Engineer: The target is the molybdopterin synthase sulfur carrier subunit from a Gammaproteobacteria bacterium: MRITVRFFASLREITAIDMIEIELPQGSVSGDVIPALRDDLNPDALVAIERDEVRIAVNQVILRAEQNLNDADEVAFLPPITGG

The starting minibinder is: SLSPEELARLKEHRAQMRAILEKAKRDAGLVISEDDMTILFLSLNVTEEALQGVNALYAEAKSKGDAKRTPEQRKRLEKYYKQMLAVVEAAKQ

Predicted structure:
Amino acid sequence: MRITVRFFASLREITAIDMIEIELPQGSVSGDVIPALRDDLNPDALVAIERDEVRIAVNQVILRAEQNLNDADEVAFLPPITGG
Amino acid sequence: SLSPEELARLKEHRAQMRAILEKAKRDAGLVISEDDMTILFLSLNVTEEALQGVNALYAEAKSKGDAKRTPEQRKRLEKYYKQMLAVVEAAKQ
Repeated sequence: MRITVRFFASLREITAIDMIEIELPQGSVSGDVIPALRDDLNPDALVAIERDEVRIAVNQVILRAEQNLNDADEVAFLPPITGG
Repeated sequence: SLSPEELARLKEHRAQMRAILEKAKRDAGLVISEDDMTILFLSLNVTEEALQGVNALYAEAKSKGDAKRTPEQRKRLEKYYKQMLAVVEAAKQ
């Protein structure tokens, strides 16, 4: 299945990516997204998206627990609003 | 996952927040990036994240922009900040 991944604010800057499509096996879950990005992101970007304060949204709803993904889902990585 | 009713309420609160932000940009000289607006909208289903976002936005607006604001614009910004807090409170389940 094809998943769209979006990066916002400082994460867009660190990754140098606004949007990227990744391919995941049918039956994949939200926790499978970061491992699938490993070849697309530099080490600093991988560290940045794994920070505790980064939130993940699936289809514009913040993820509160791991969930199944569906074809064409959008997964967004959101840093906190810093004010600067 | 959110129920259809919870999702409808979330969309309503996002529209309320957008309206307040547009007024603040127009009438109080608020500067906010499209990214920060999106992060705030997406945070509204999690009260702690939404509060952090509104407070960070207001703190930066004061820190970076109050010198360029008239006293009336500062008063309006404070009013809009309180309205944003009310939306976050209303979004609590």

Where do they meet?

Analyst: The site runs from the target's Phe8, Ala9 and Arg12, across Arg55 and the Gln60 to Arg64 loop, to Leu78 and the tail, Pro79 to Gly84. The binder's second and third helices make most of the contacts. Every structure here is a model, and each effect on binding is computed, not measured.

Engineer: What does G53W do in the binder's third helix?

Analyst: The modelled interface deteriorates. Glycine only grazes the target's Ile81. Tryptophan packs against it, but binder Asp36 and Ile39 lose that same residue, and Ile39 also loses the target's Leu78. The ring probably displaces existing packing.

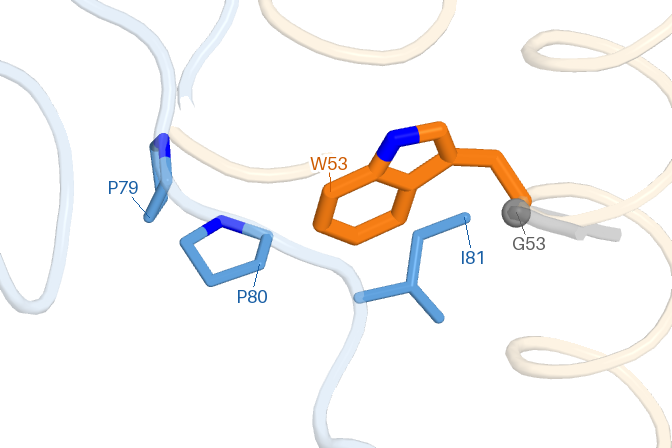
G53W near target Pro79, Pro80 and Ile81, with the old side chain gray, the new one orange and target residues blue. Here and below, any dashes link polar atoms that lie close in one sampled model; the text counts only contacts that most of the models share.

Engineer: And I39L/L40W, in the second helix?

Analyst: The modelled interface deteriorates sharply. Leucine keeps isoleucine's contacts with the target's Leu78, Pro79 and Ile81, whereas Trp40 hardly reaches the Ile81 that Leu40 packs on. Binder Asp36 loses Ile81 too, though Asn45 gains the target's Ile62. Poorer packing around Ile81 may be responsible, but the edits cannot be separated.

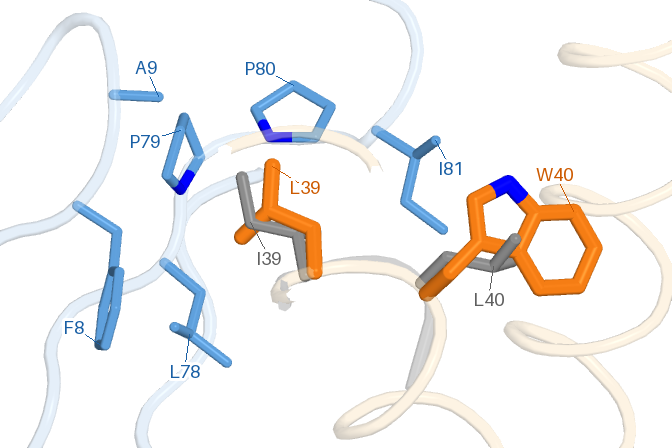
I39L/L40W with target Phe8, Ala9 and Leu78 to Ile81.

Engineer: How about I39F/E49A?

Analyst: There is a large deterioration, and the mutant has no reliably modelled binding position. The edits replace the binder's Ile39, which packs on target Leu78, Pro79 and Ile81, and remove Glu49's salt bridge to target Arg55. Either or both could matter.

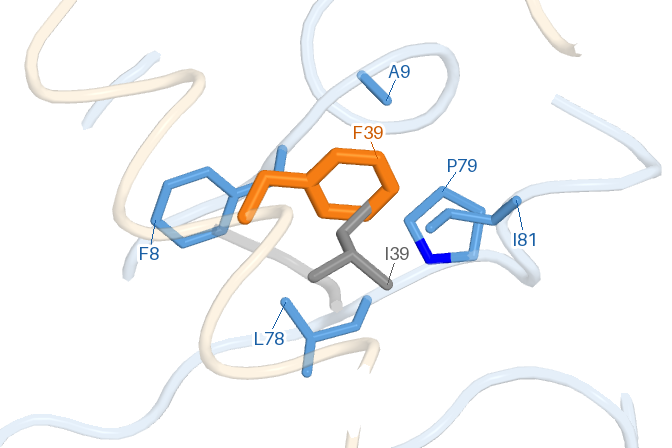
I39F with target Phe8, Ala9, Leu78, Pro79 and Ile81.

Engineer: What about L42K in the second helix?

Analyst: It makes the modelled interface deteriorate. Lysine keeps leucine's contacts with target Gln60 and Leu78 and adds Phe8, while binder Asn45 gains target Ile62. Placing a charge among largely nonpolar neighbours may cost more than those contacts return.

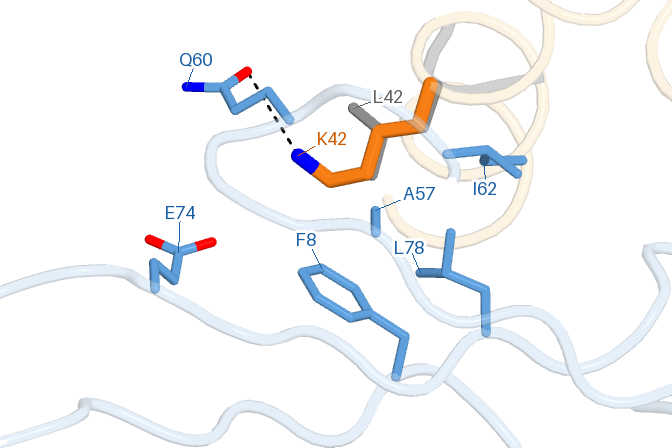
L42K among target Phe8, Ala57, Gln60, Ile62, Glu74 and Leu78.

Engineer: How does L40Y/E60M fare?

Analyst: The modelled interface deteriorates badly. Binder positions 40 and 60 still pack on the target's Ile81 and Gly83, respectively. As with I39L/L40W, binder Asp36 loses Ile81 and Asn45 gains target Ile62. An aromatic at 40 may disturb its neighbours, though neither mutant isolates that edit.

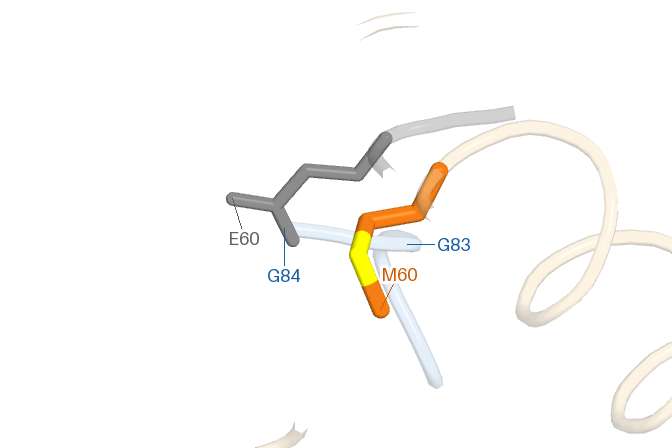
E60M beside target Gly83 and Gly84.

Engineer: What happens with R14Q in the first helix?

Analyst: The modelled interface holds about level, and the starting design remains the running best. Arginine hydrogen-bonds to the backbone of target Gln60, while glutamine makes no lasting contact. That bond appears dispensable here.

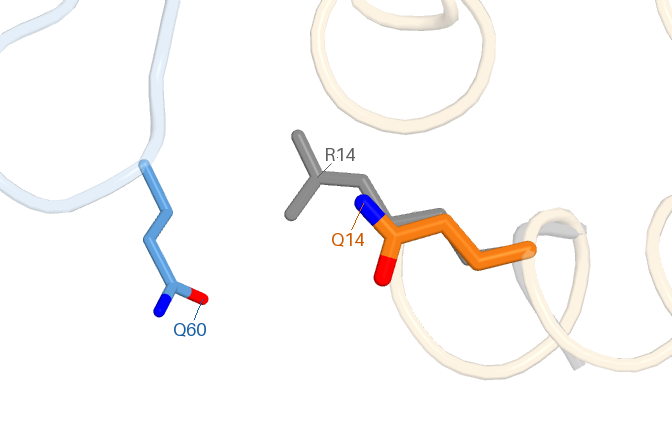
R14Q near target Gln60.

Engineer: And V46D, in the loop between the second and third helices?

Analyst: The modelled interface improves, making this mutant the running best. Valine packs on the target's Ile62; aspartate instead forms a salt bridge with Arg64, and binder Asn45 takes up packing on Ile62. The loop plausibly benefits from gaining a charge pair while keeping Ile62 covered.

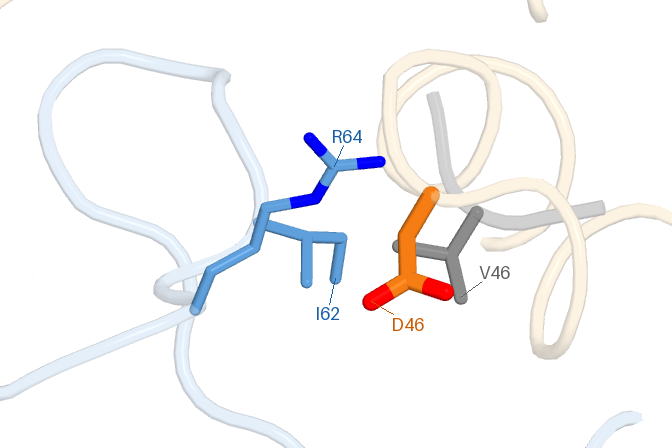
V46D with target Ile62 and Arg64.

Engineer: With Asp46 in place, what does G53Q do?

Analyst: The modelled interface deteriorates. Glutamine turns glycine's glancing contact with target Ile81 into packing and a hydrogen bond to its backbone, and binder Asp35 gains target Phe8. However, binder Ala56 loses Ile81. As with tryptophan, a side chain here seems to compete with its neighbours.

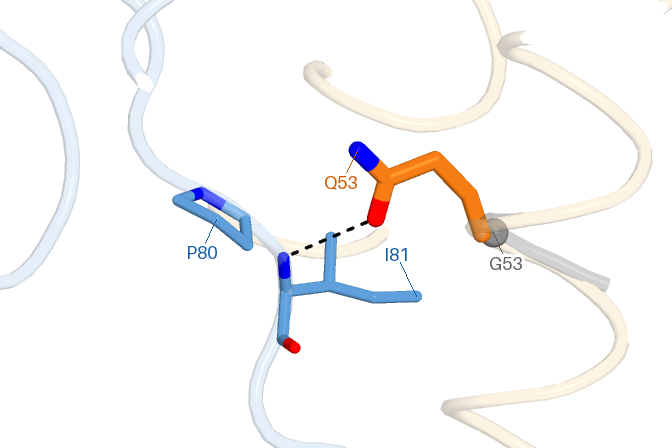
G53Q beside target Pro80 and Ile81.

Engineer: What about L2W/D35M?

Analyst: The deterioration is severe, leaving no dependable model of the complex. In the running best, binder Leu2 packs on target Val61, while Asp35 packs on target Ala9, hydrogen-bonds to its backbone and pairs with Arg12. Methionine cannot form that salt bridge, but the tryptophan may also contribute.

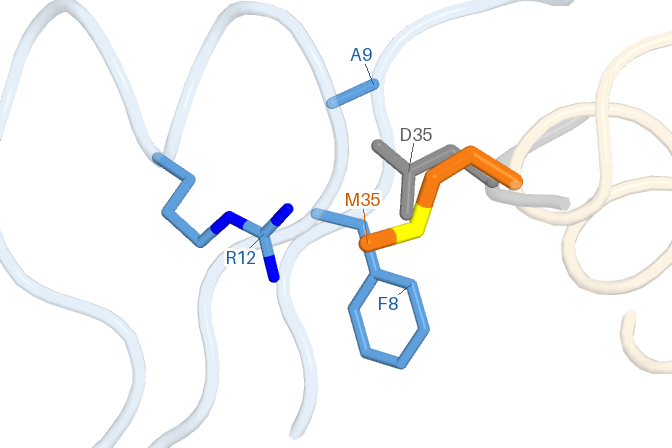
D35M with target Phe8, Ala9 and Arg12.

Engineer: How does R14H fare?

Analyst: The modelled interface deteriorates sharply. Histidine only brushes the target's Gln60, losing arginine's hydrogen bond. Glutamine loses that bond without a penalty, albeit before V46D, so the contacts alone do not explain this.

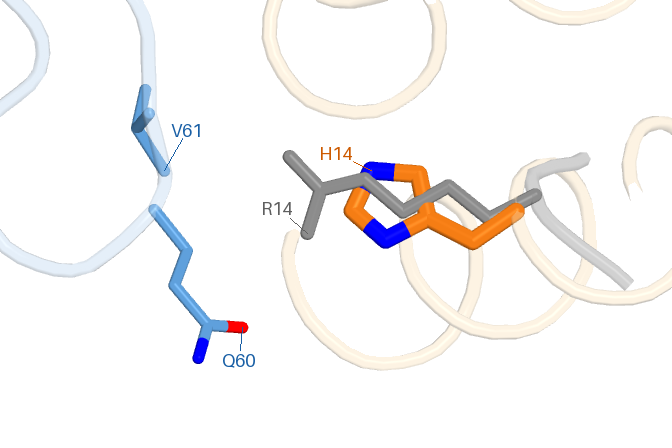
R14H near target Gln60 and Val61.

Engineer: And R14Y?

Analyst: This also brings a large deterioration. Tyrosine drops the bond to target Gln60 and finds no stable partner. Perhaps this position accommodates flexible polar side chains better than rings.

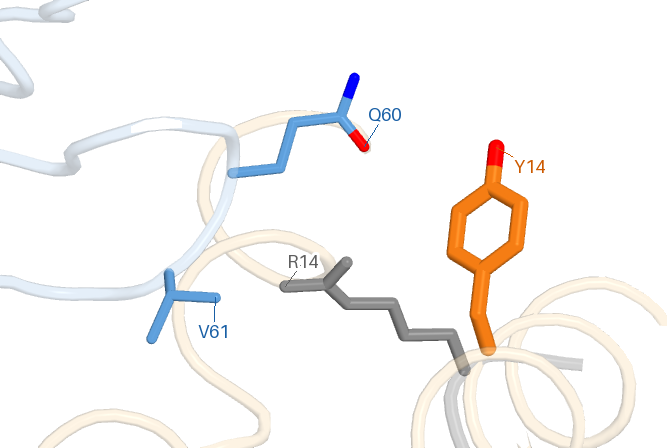
R14Y near target Gln60 and Val61.

Engineer: What does N45W do in the binder's loop?

Analyst: The modelled interface deteriorates. Asparagine packs on target Val61 and Ile62 and hydrogen-bonds to the Ile62 backbone. Tryptophan packs on Val61 and Arg64 and keeps the main-chain bond to Arg64, but abandons Ile62. Binder Asp46 also loses its salt bridge to Arg64, so the ring probably disrupts a small polar network.

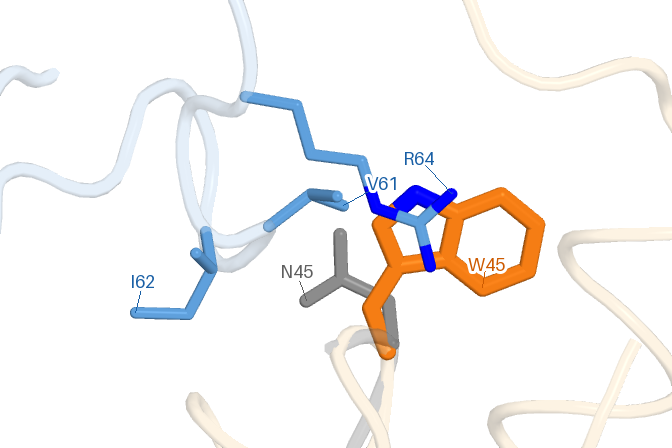
N45W with target Val61, Ile62 and Arg64.

Engineer: What about D35E in the second helix?

Analyst: The modelled interface deteriorates steeply. Glutamate retains aspartate's packing and hydrogen bond at target Ala9 and the salt bridge to Arg12; only binder Ala56's contact with target Ile81 disappears. That hardly accounts for the size of the drop, though the extra methylene might shift how the binder sits.

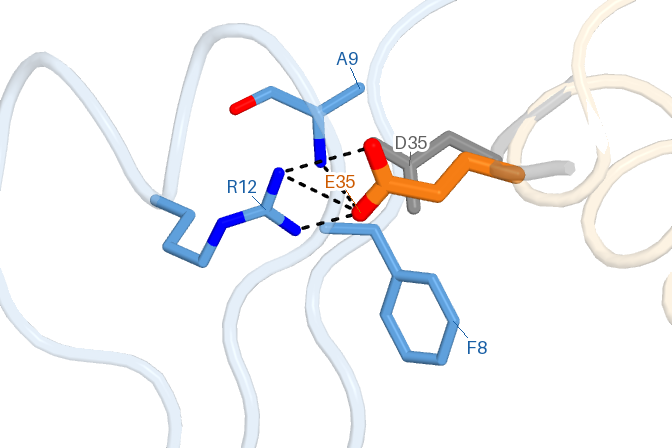
D35E with target Phe8, Ala9 and Arg12.

Engineer: And next door, D36M?

Analyst: The modelled interface again deteriorates greatly. In the running best, aspartate packs on target Ile81 and hydrogen-bonds to the Gly83 backbone. Methionine keeps only the packing, while binder Leu42 gains target Ile62. The tail's exposed backbone may need a polar partner here.

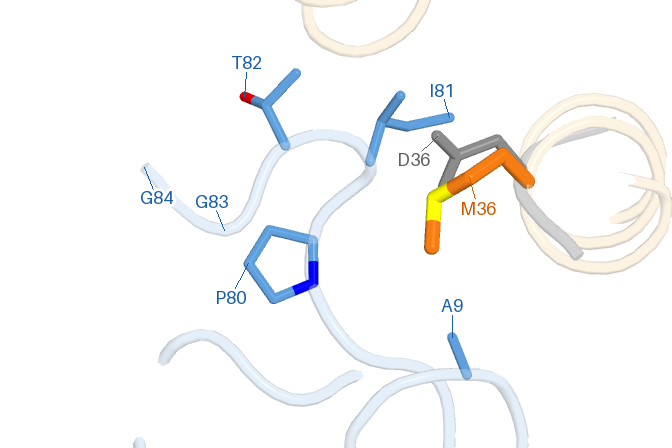
D36M with target Ala9 and Pro80 to Gly84.

Engineer: How does L42A/E60H turn out?

Analyst: The modelled interface improves, and both edits join V46D in the running best. Ala42 gives up leucine's packing on target Gln60 and Leu78 but makes a main-chain hydrogen bond with Ile62, which binder Asn45 stops packing on. Where binder Glu60 rests on target Gly83 and Gly84, histidine packs on Thr82 and Gly83 and hydrogen-bonds to the Thr82 backbone. A closer approach at 42 or a better fit to the tail could help; neither edit can be credited alone.

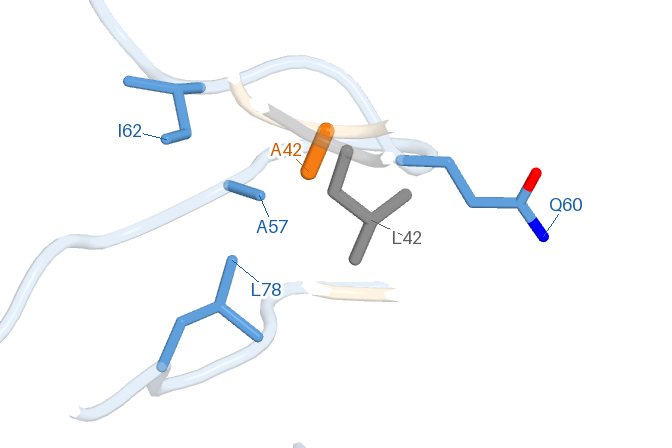
L42A with target Ala57, Gln60, Ile62 and Leu78.

Engineer: What about E49F in the third helix?

Analyst: It improves the modelled interface and is carried into the running best. Glutamate packs on and salt-bridges to target Arg55. Phenylalanine keeps the packing and adds Ile62, Leu78, Pro79 and Pro80, suggesting that filling this nonpolar patch outweighs the charge pair. Binder Asp35 and Ile39 gain target Phe8, and Asn45 trades target Val61 for Ile62. The hydrogen bonds from binder Ala42 to Ile62 and His60 to Thr82 disappear, so neither looks essential.

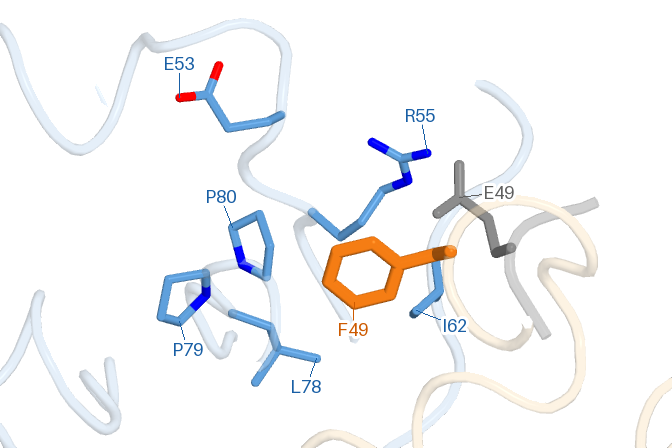
E49F among target Glu53, Arg55, Ile62, Leu78, Pro79 and Pro80.

Engineer: And L57V, further along that helix?

Analyst: The modelled interface is essentially unchanged, and the edit is not kept. Leucine skims target Ile81 and Gly83, and valine skims only Ile81, so there is probably little to lose.

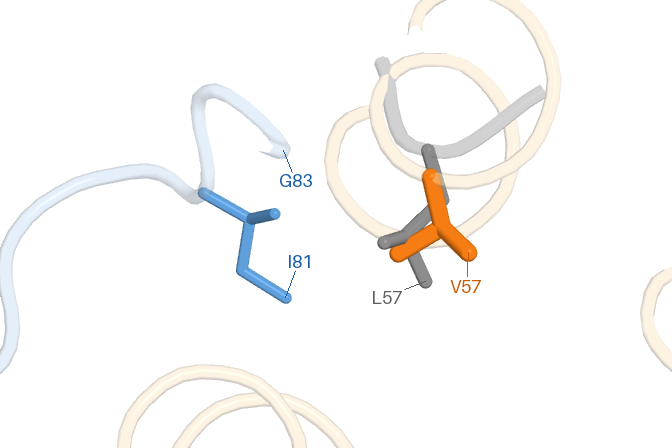
L57V near target Ile81 and Gly83.

Engineer: What does G53V do?

Analyst: The modelled interface deteriorates sharply. Valine packs on the target's Ile81, which glycine merely grazes, but binder Leu40 loses Ile81, Gln52 loses its hydrogen bond to that residue's backbone, and Ala56 loses target Thr82. All three replacements suggest that glycine leaves room for the tail to settle.

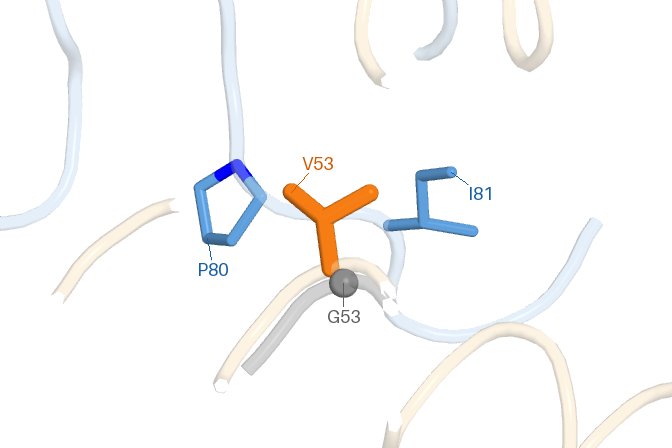
G53V beside target Pro80 and Ile81.

Engineer: Which design is best overall?

Analyst: The one carrying L42A/V46D/E49F/E60H, whose interface is confidently modelled and predicted to be far better than the start: SLSPEELARLKEHRAQMRAILEKAKRDAGLVISEDDMTILFASLNDTEFALQGVNALYAHAKSKGDAKRTPEQRKRLEKYYKQMLAVVEAAKQ

Its contacts have rearranged along the way. Binder Asp46 now salt-bridges to target Arg55 rather than Arg64, and His60 hydrogen-bonds to the backbone of target Gly83.

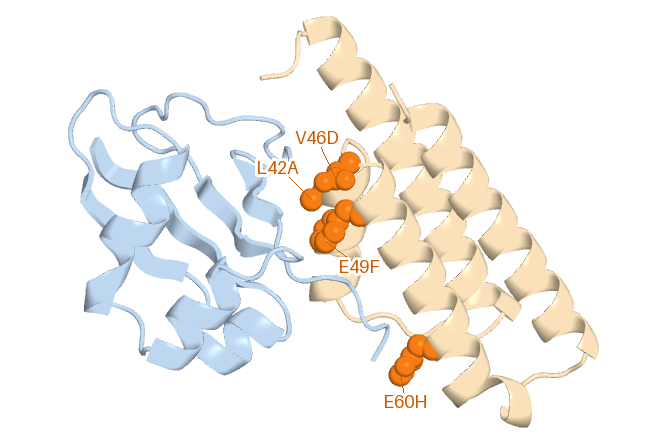
The final complex, with the target pale blue, the binder pale orange and side chains differing from the start as orange spheres.

Engineer: So what does this target want from a binder?

Analyst: The predictions favor a nonpolar centre, with binder Phe49 on the target's Ile62 and Leu78 to Pro80, Ile39 spanning Phe8, Leu78, Pro79 and Ile81, and Leu40 and Ala56 against Ile81. Around it they favor polar partners: binder Asp35 for target Ala9 and Arg12, Asn45 for the Ile62 backbone, Asp46 for a nearby arginine, and Asp36 and Gln52 beside the tail. Binder Ala42 and His60 are favored as a pair, and position 53 is best left as glycine.

They disfavor rings at binder position 14, tryptophan at 45, lysine at 42, glutamate at 35, methionine at 36 and, less certainly, aromatics at 40. Above all, they disfavor new contacts with the target's Ile81 that come at the expense of the residues already holding the tail.